# Reading an antibody interface with a YdhG-like domain

Target, a YdhG-like domain-containing protein from Sorangium: MSEDPAVAALLSEYPPAAQQLTLRVRKLLLRIIPDVHEHVFPGWRIISFRMGDAQKHQICWLAPQRFGVNLGFEHGAELPDPGGLLTGDAKRARNVHIRSAKDVDVAKIAALVAAAVELRRDR

Starting antibody Fv: VH: QITLKESGPTLVKPTQTLTLTCTFSGFSMSSSLVQVSWIRQPPGKALEWLALIDYDDGKENNPSLKSRLTVTKDTSKNQVVLTMTNMDPVDTATYYCARSRYGDDDDYWGQGTLVTVSS VL: DIQMTQSPSSLSTSVGDRVTITCRASQGIDELVAWYQQKPGKAPKLLIYEASNLASGVASRFSGSGSGTDFTFTISSLQPEDVATYFCQQLYDTPYTFGQGTKLEIK

Predicted starting complex, target first:
Amino acid sequence: MSEDPAVAALLSEYPPAAQQLTLRVRKLLLRIIPDVHEHVFPGWRIISFRMGDAQKHQICWLAPQRFGVNLGFEHGAELPDPGGLLTGDAKRARNVHIRSAKDVDVAKIAALVAAAVELRRDR
Amino acid sequence: QITLKESGPTLVKPTQTLTLTCTFSGFSMSSSLVQVSWIRQPPGKALEWLALIDYDDGKENNPSLKSRLTVTKDTSKNQVVLTMTNMDPVDTATYYCARSRYGDDDDYWGQGTLVTVSS
Amino acid sequence: DIQMTQSPSSLSTSVGDRVTITCRASQGIDELVAWYQQKPGKAPKLLIYEASNLASGVASRFSGSGSGTDFTFTISSLQPEDVATYFCQQLYDTPYTFGQGTKLEIK
Repeated sequence: MSEDPAVAALLSEYPPAAQQLTLRVRKLLLRIIPDVHEHVFPGWRIISFRMGDAQKHQICWLAPQRFGVNLGFEHGAELPDPGGLLTGDAKRARNVHIRSAKDVDVAKIAALVAAAVELRRDR
Repeated sequence: QITLKESGPTLVKPTQTLTLTCTFSGFSMSSSLVQVSWIRQPPGKALEWLALIDYDDGKENNPSLKSRLTVTKDTSKNQVVLTMTNMDPVDTATYYCARSRYGDDDDYWGQGTLVTVSS
Repeated sequence: DIQMTQSPSSLSTSVGDRVTITCRASQGIDELVAWYQQKPGKAPKLLIYEASNLASGVASRFSGSGSGTDFTFTISSLQPEDVATYFCQQLYDTPYTFGQGTKLEIK
């Protein structure tokens, strides 16, 4: 159950399993990103997670899917990925595909998020 | 290099259904957060956003056109197809497809195709 | 739907002049505005994204500003090749509506 109406509205368009996975990863991100703020972009159907209150401080996003959720990293091409979680062919962005509860690997996700936070701080 | 091209009939009679195909290269519809949109522009008038389809088969239609629009994709053929029913002379416009992606600072448009609706 | 009210609808000015075009959104849309240049018979060309960021390969005389509901597009010194129609577009939520356009001409 989300306390954010924009998050609730976004998730209402997706199957319950996708909603549950998205909310589980969201809870983790809100806990581990310093000075975290979230913002829903309804047109892109994502939840953006920022360190601070500006879009330029975006760390990652959640993009709900019919069959799960994708966790995206703006500068994912520059992140260390020893676990091989990151996919994608964009210039900078990369994604982790989360399709079931077992894909929510807290330690590996937290490591990617921590690396993304450090990358943002160096800028 | 990303390119898009619109194809389909250039003349349609009132009440007929228009089908336009956007054929693209340099990207895949399976890539995360990719969207292909359809936009039209009546001669000398403003651009009007029509519809999109995204990488996860998410679809949005302009509510002003209600159920007249259908958008589909064929990822293996690199195509997106717009179908618009019950064409009317006011629908005469240049039709564009365009690709966008969250996190990218570029946008790519086809050259457009003029569709004339007249008897 | 989010309406984008663009002004002026047309503008005639001289080479070297400063050009200002505005768009107002009917609700807050953060910085999610793009500005396009369109020459006759051509597709729109992206000039400014996210209200203030210059698109790749676009001349530095073009700029944009604003957040929330009020957005401004500026050409600092008009050049002959800038004769075109200019559009804003909100990218906050579908339908991704455009302003009605500003036709820019040289006197």

Heavy- and light-chain residues carry the prefixes H: and L:, and target residues carry none. Numbering is sequential along each chain. Nothing was assayed: all structures and effects on binding were predicted by a model.

The site lay across strands and loops of the target. Phe41, Trp44, Ile46 and Trp61 offered a largely aromatic surface, accompanied by polar residues such as Arg45, Gln58, Gln65 and Asp89. Each candidate was made from and compared with the parent, the best design so far.

## The heavy-chain loops and CDR-L3

The first candidate, H:D56S, replaced a CDR-H2 aspartate that lay against Gln65 and hydrogen-bonded to the Arg66 backbone. Predicted affinity stayed level, and the parent was kept. Serine made no lasting contact, and H:Tyr55 stopped packing against Gln65, which suggested that these interactions contributed little.

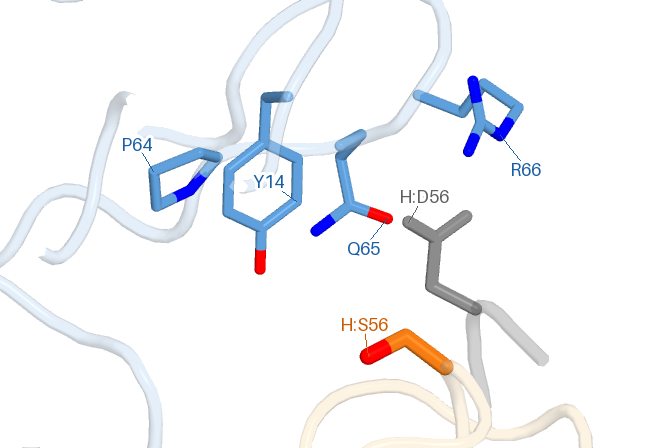
H:D56S is shown with the old side chain gray, the new one orange, and target residues Tyr14, Pro64, Gln65 and Arg66 blue. In every panel, a dashed line is a polar contact in that particular model; the discussion ignores those that don't recur across predictions.

Consider H:Y102P, at a CDR-H3 tyrosine that nestled against Trp44, Ile46 and Trp61 and hydrogen-bonded to Gln58. Computed affinity was greatly lowered, and the complex could not be modelled reliably. Proline lacks the aromatic ring and hydroxyl, and may also have distorted the loop.

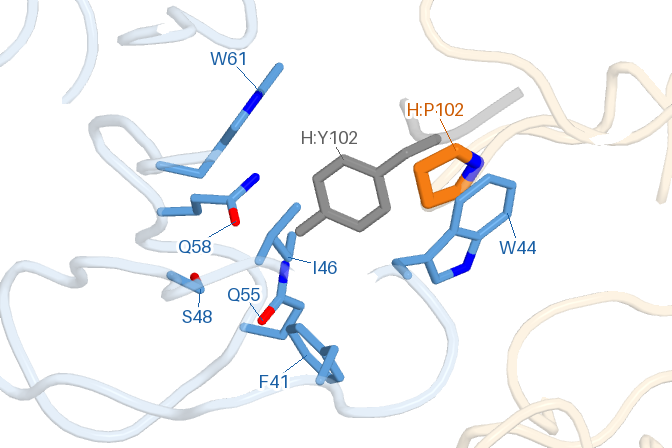
H:Y102P is laid onto the parent's pose near Trp44, Ile46, Gln58 and Trp61.

H:K59R changed a CDR-H2 lysine that only grazed Arg45. Our model estimated that binding did not change. Arginine kept the same charge and the same marginal contact.

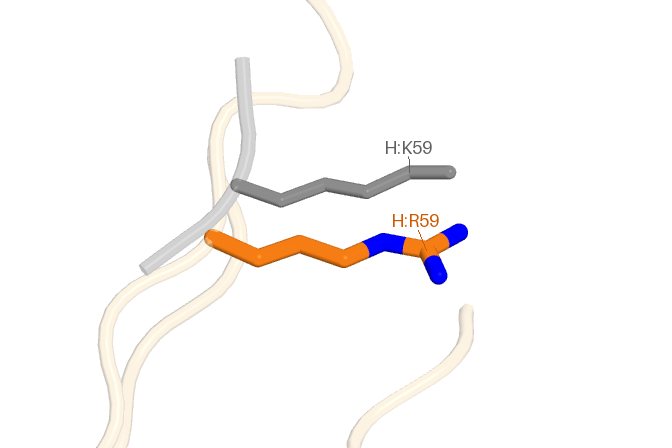
H:K59R is shown with no target residue near enough to draw.

L:T94S removed a methyl group from a CDR-L3 threonine that brushed Gly43. The predicted effect on binding was a reduction. Serine had no stable contact, and packing was lost between L:Asp93 and Pro42 and between H:Tyr55 and Gln65. The branched threonine may have helped shape its loop.

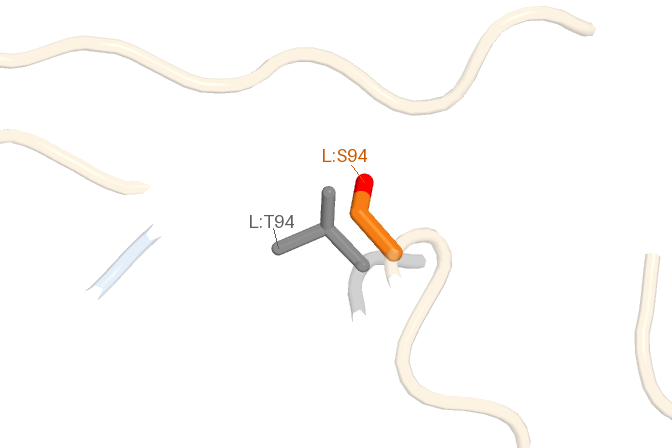
For L:T94S, the parent is laid onto the new pose, with no target residue within drawing range.

H:Y102I put a branched aliphatic side chain in place of the ring beside Trp44, Ile46 and Trp61. This variant was expected to bind more weakly than the parent. Its placement was uncertain, but hydrophobicity alone seemed insufficient here.

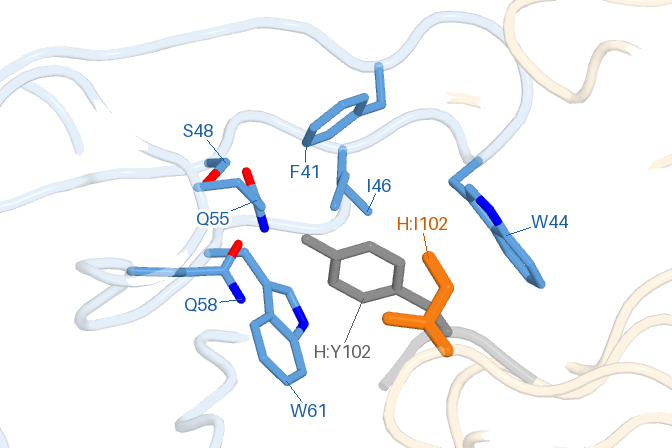
H:Y102I is overlaid on the parent's pose beside Trp44, Ile46, Gln58 and Trp61.

## CDR-H1 and CDR-H3 around Trp61

One candidate combined H:L33Y, H:G103P and H:D107N. In CDR-H1, H:Leu33 touched Ile46, Trp61 and Ala63; in CDR-H3, H:Gly103 skimmed Arg92 and H:Asp107 had no regular target partner. Modelled affinity rose, and this candidate became the parent.

H:Tyr33 packed against Trp61, Ala63 and Asn95 and hydrogen-bonded to Trp61 and Asn95. H:Pro103 met Trp61, Glu74 and Ala93, while H:Asn107 remained unengaged. The H:Lys59 backbone also gained a hydrogen bond to Arg45. Tyrosine plausibly suited the mixed aromatic and polar surface, and proline may have stiffened the loop, but their separate contributions were unknown.

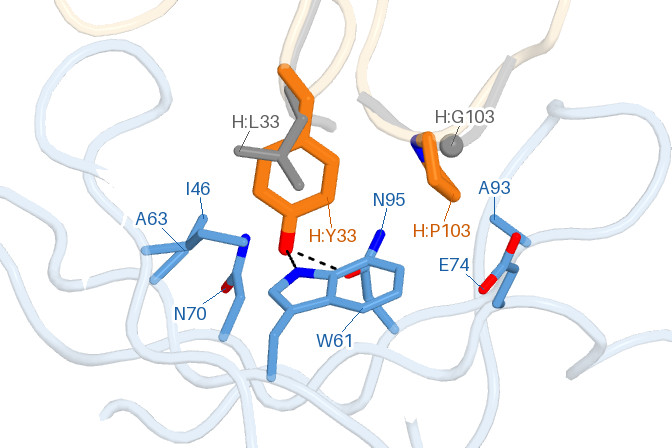
H:L33Y and H:G103P are shown with Trp61, Ala63, Glu74, Ala93 and Asn95.

## CDR-H2 and the aromatic surface

H:L52I, H:Y55G and H:Y102A came together. H:Leu52 had no persistent target contact, H:Tyr55 packed and hydrogen-bonded with Gln65, and H:Tyr102 engaged Trp44, Ile46, Trp61 and Gln58. Predicted affinity was sharply lowered, and no dependable pose emerged. Removing two contacting rings was a likely cause, though the change at H:Leu52 could also have mattered.

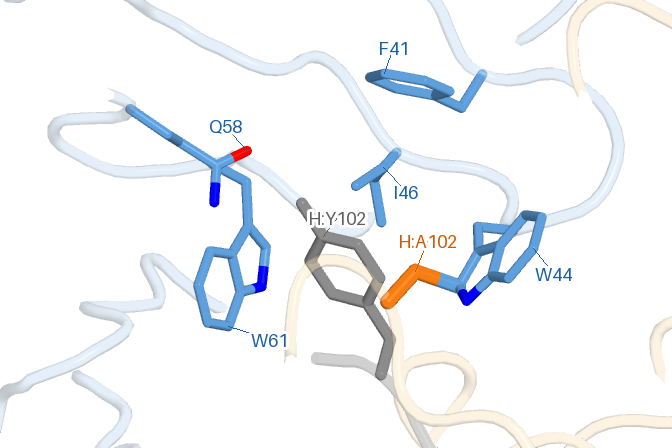
H:Y102A is shown with Phe41, Trp44, Ile46, Gln58 and Trp61.

H:L52S alone made that noncontacting CDR-H2 leucine small and polar. The model estimated that it greatly diminished binding. Serine did not engage the target either, but the pose shifted, separating H:Tyr33 from Trp61 and breaking the H:Lys59 bond to Arg45. New contacts, including a salt bridge from L:Glu50 to Arg50, did not compensate. Leucine probably supported the binding loops from within the antibody.

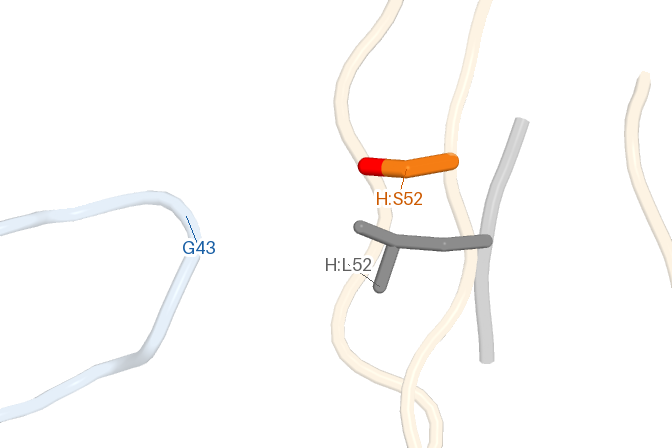
H:L52S is shown near Gly43.

H:Y102M replaced the tyrosine contacting Trp44, Ile46, Trp61 and Gln58 with a flexible thioether. The computed effect on binding was a reduction. Methionine kept all three hydrophobic partners but lost the Gln58 hydrogen bond. Elsewhere, the H:Pro103 backbone bonded to Arg92 and the H:Lys59 backbone released Arg45. The ring, its hydroxyl or both apparently supplied something beyond general packing.

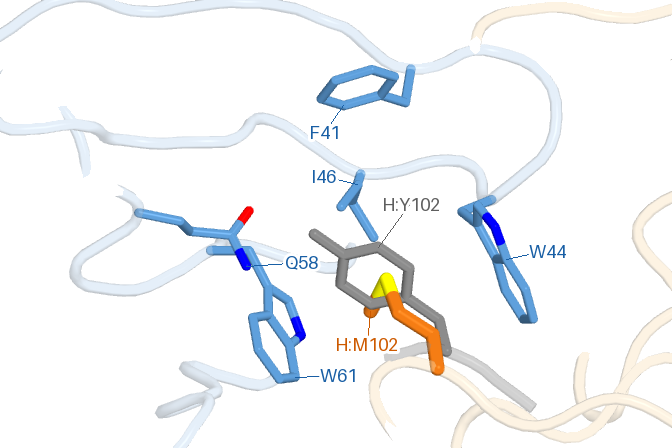
H:Y102M is shown among Phe41, Trp44, Ile46, Gln58 and Trp61.

## CDR-H3 and CDR-L3

The next candidate carried H:R101K, H:P103E and L:Y96T. H:Arg101 formed a salt bridge with Asp89, H:Pro103 rested on Trp61, Glu74 and Ala93, and L:Tyr96 now only brushed Gly43 and Trp44. The variant was predicted to bind more weakly than the parent.

Lysine and glutamate made only glancing contacts, and threonine made no stable one. The pose moved, with H:Tyr33 leaving Trp61 and Ala63 for His97. Placing glutamate near Glu74 may have added repulsion to the loss of packing and the salt bridge, but no single mutation could be blamed.

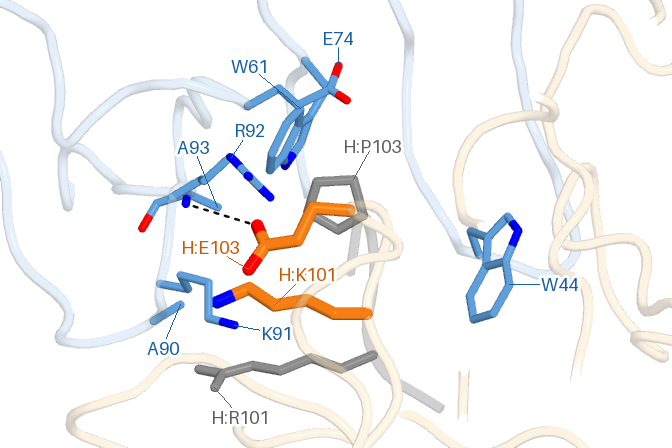
H:P103E and H:R101K are shown with Trp61, Glu74, Ala90 and Ala93.

H:Y102T offered a short, hydroxyl-bearing side chain where tyrosine spanned the aromatic surface. Predicted affinity fell steeply, and the binding geometry was unresolved. Threonine was probably too short to cover the tryptophans or reach Gln58.

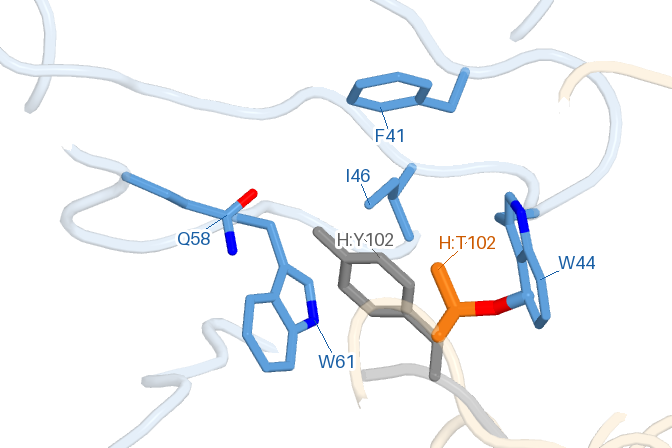
H:Y102T is shown beside Trp44, Ile46, Gln58 and Trp61.

Consider next H:Y102L, which presented leucine to the same partners. Modelled affinity was markedly lowered, again without a trustworthy pose. Leucine presumably could reproduce neither the flat face of tyrosine nor its hydrogen bond.

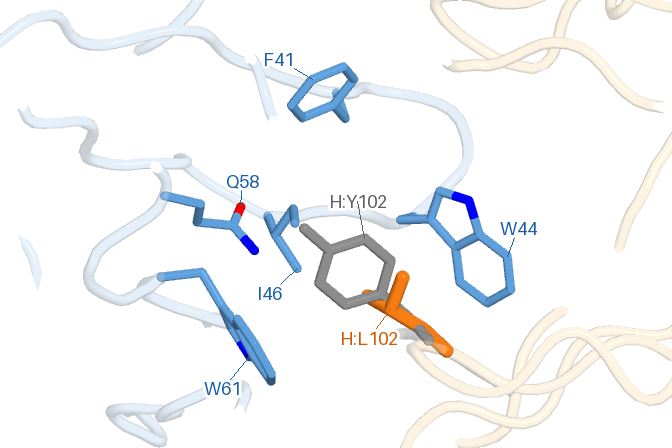
H:Y102L is shown beside Phe41, Trp44, Gln58 and Trp61.

L:Y96V shortened the CDR-L3 tyrosine that lightly touched Gly43 and Trp44. Our model estimated that it strongly boosted binding, and the candidate became the parent.

Valine itself made no sustained contact. H:Asp56 gained packing with Arg66 and L:Asp30 with Phe41, while the H:Tyr55 bond to Gln65 and the H:Arg101 bridge to Asp89 disappeared. These exchanges did not readily explain so large a gain. A compact hydrophobic residue may have let the loops settle better; the similarly sized threonine had been tried only alongside other mutations.

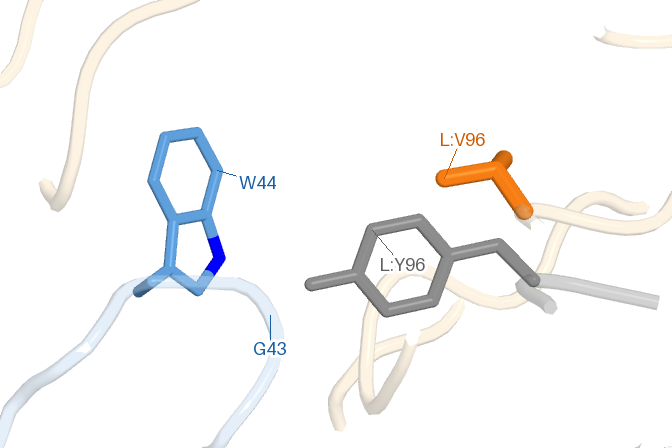
L:Y96V is shown with Gly43 and Trp44.

## The flanks at Phe41 and Arg45

L:L32F enlarged a CDR-L1 leucine that lay against Phe41. The predicted effect on binding was a large reduction. Phenylalanine still touched Phe41, but L:Asp30 no longer did, and L:Tyr92 lost its packing with Pro42 and its backbone hydrogen bond with Gly43. The extra bulk probably displaced these neighbours.

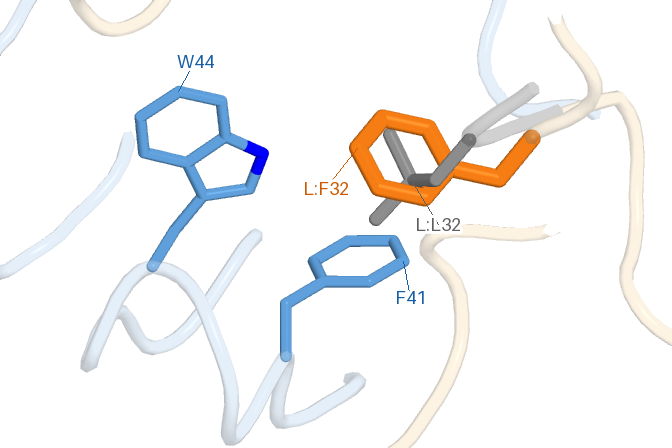
L:L32F is shown with Phe41 and Trp44.

H:D56W replaced the aspartate that now contacted Gln65 and Arg66 and bonded to the latter's backbone. The variant was expected to bind far more weakly. Tryptophan retained only Gln65, the antibody shifted, and L:Tyr92 lost its hold on Pro42 and Gly43. Since serine had been tolerated in an earlier parent, bulk was a likelier cause than loss of charge.

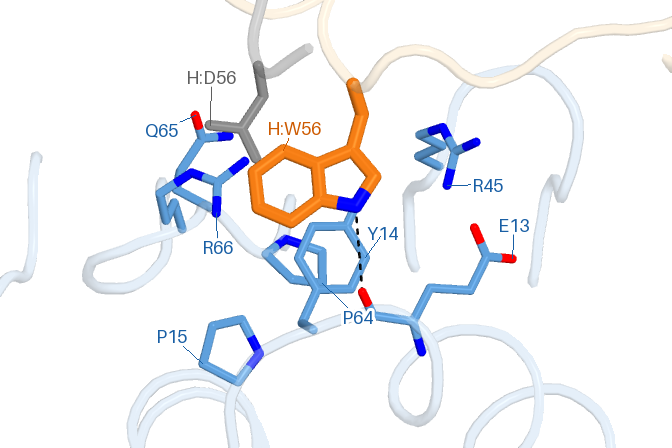
H:D56W is shown with Tyr14, Arg45, Gln65 and Arg66.

H:S100F, H:D104L and L:D30S were combined. H:Ser100 grazed Trp44, H:Asp104 formed a salt bridge with Arg92, and L:Asp30 touched Phe41 and paired with Arg50. Computed affinity stayed level, so the parent was retained.

H:Phe100 still only grazed Trp44, H:Leu104 packed against it, and L:Ser30 kept Phe41 while hydrogen-bonding to Arg50. Polar contacts to Asp89 and Gln65 formed elsewhere as H:Asp56 lost its partners. Gains and losses may have cancelled.

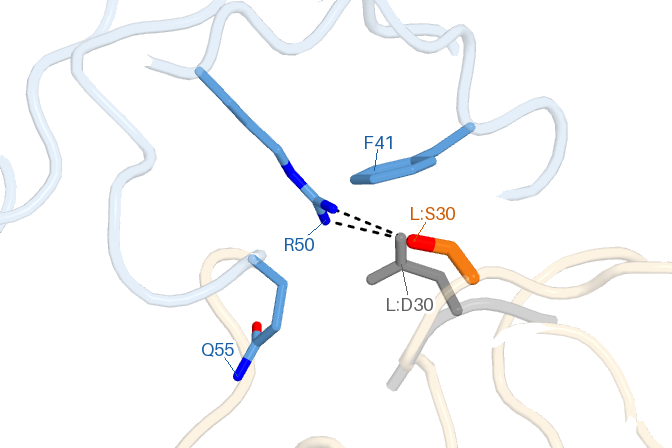
L:D30S is shown with Phe41, Arg50 and Gln55.

H:G58N added a side chain to a CDR-H2 glycine that scarcely reached Arg45. Predicted affinity rose, and the mutation was kept. Asparagine packed against Arg45, the H:Asp57 backbone bonded to Arg66, H:Ser32 bonded to Asn70, and H:Arg101 regained Asp89, although H:Asp56 lost packing with Arg66. Filling a small gap may have improved how the heavy chain sat.

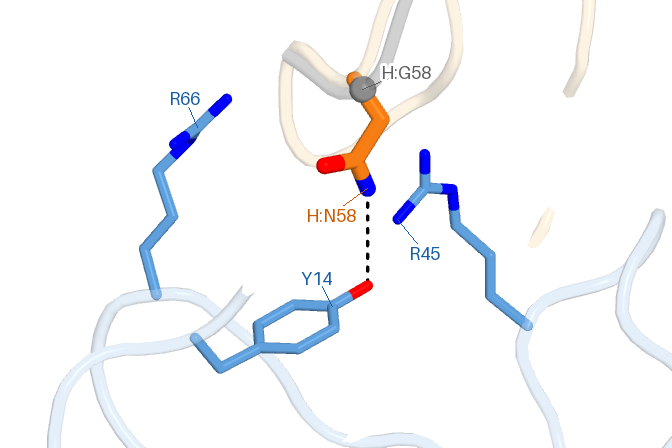
H:G58N is shown with Tyr14, Arg45 and Arg66.

## The whole interface

The best design carried H:L33Y, H:G58N, H:G103P, H:D107N and L:Y96V, and was predicted to bind far better than the start.

Final Fv: VH: QITLKESGPTLVKPTQTLTLTCTFSGFSMSSSYVQVSWIRQPPGKALEWLALIDYDDNKENNPSLKSRLTVTKDTSKNQVVLTMTNMDPVDTATYYCARSRYPDDDNYWGQGTLVTVSS VL: DIQMTQSPSSLSTSVGDRVTITCRASQGIDELVAWYQQKPGKAPKLLIYEASNLASGVASRFSGSGSGTDFTFTISSLQPEDVATYFCQQLYDTPVTFGQGTKLEIK

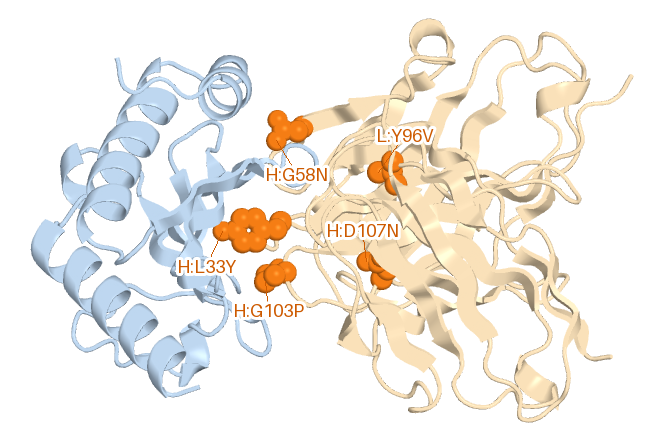
The final complex is shown with the target pale blue, the binder pale orange, and side chains differing from the start as orange spheres.

The predictions favored tyrosine at H:102, covering Phe41, Trp44, Ile46 and Trp61 while bonding to Gln58; no replacement tried matched it. Around Trp61 they favored H:Tyr33 and H:Pro103, introduced together with H:Asn107. They also preferred a compact valine at L:96 and a modest polar side chain, asparagine, at H:58. Salt bridges to Arg45, Arg50 and Asp89 accompanied this core, although their individual value was not established.

The predictions disfavored extra bulk at L:32 and H:56, and serine in place of H:Leu52 or L:Thr94. Those last two residues hardly met the target, yet appeared to hold the contacting loops in place.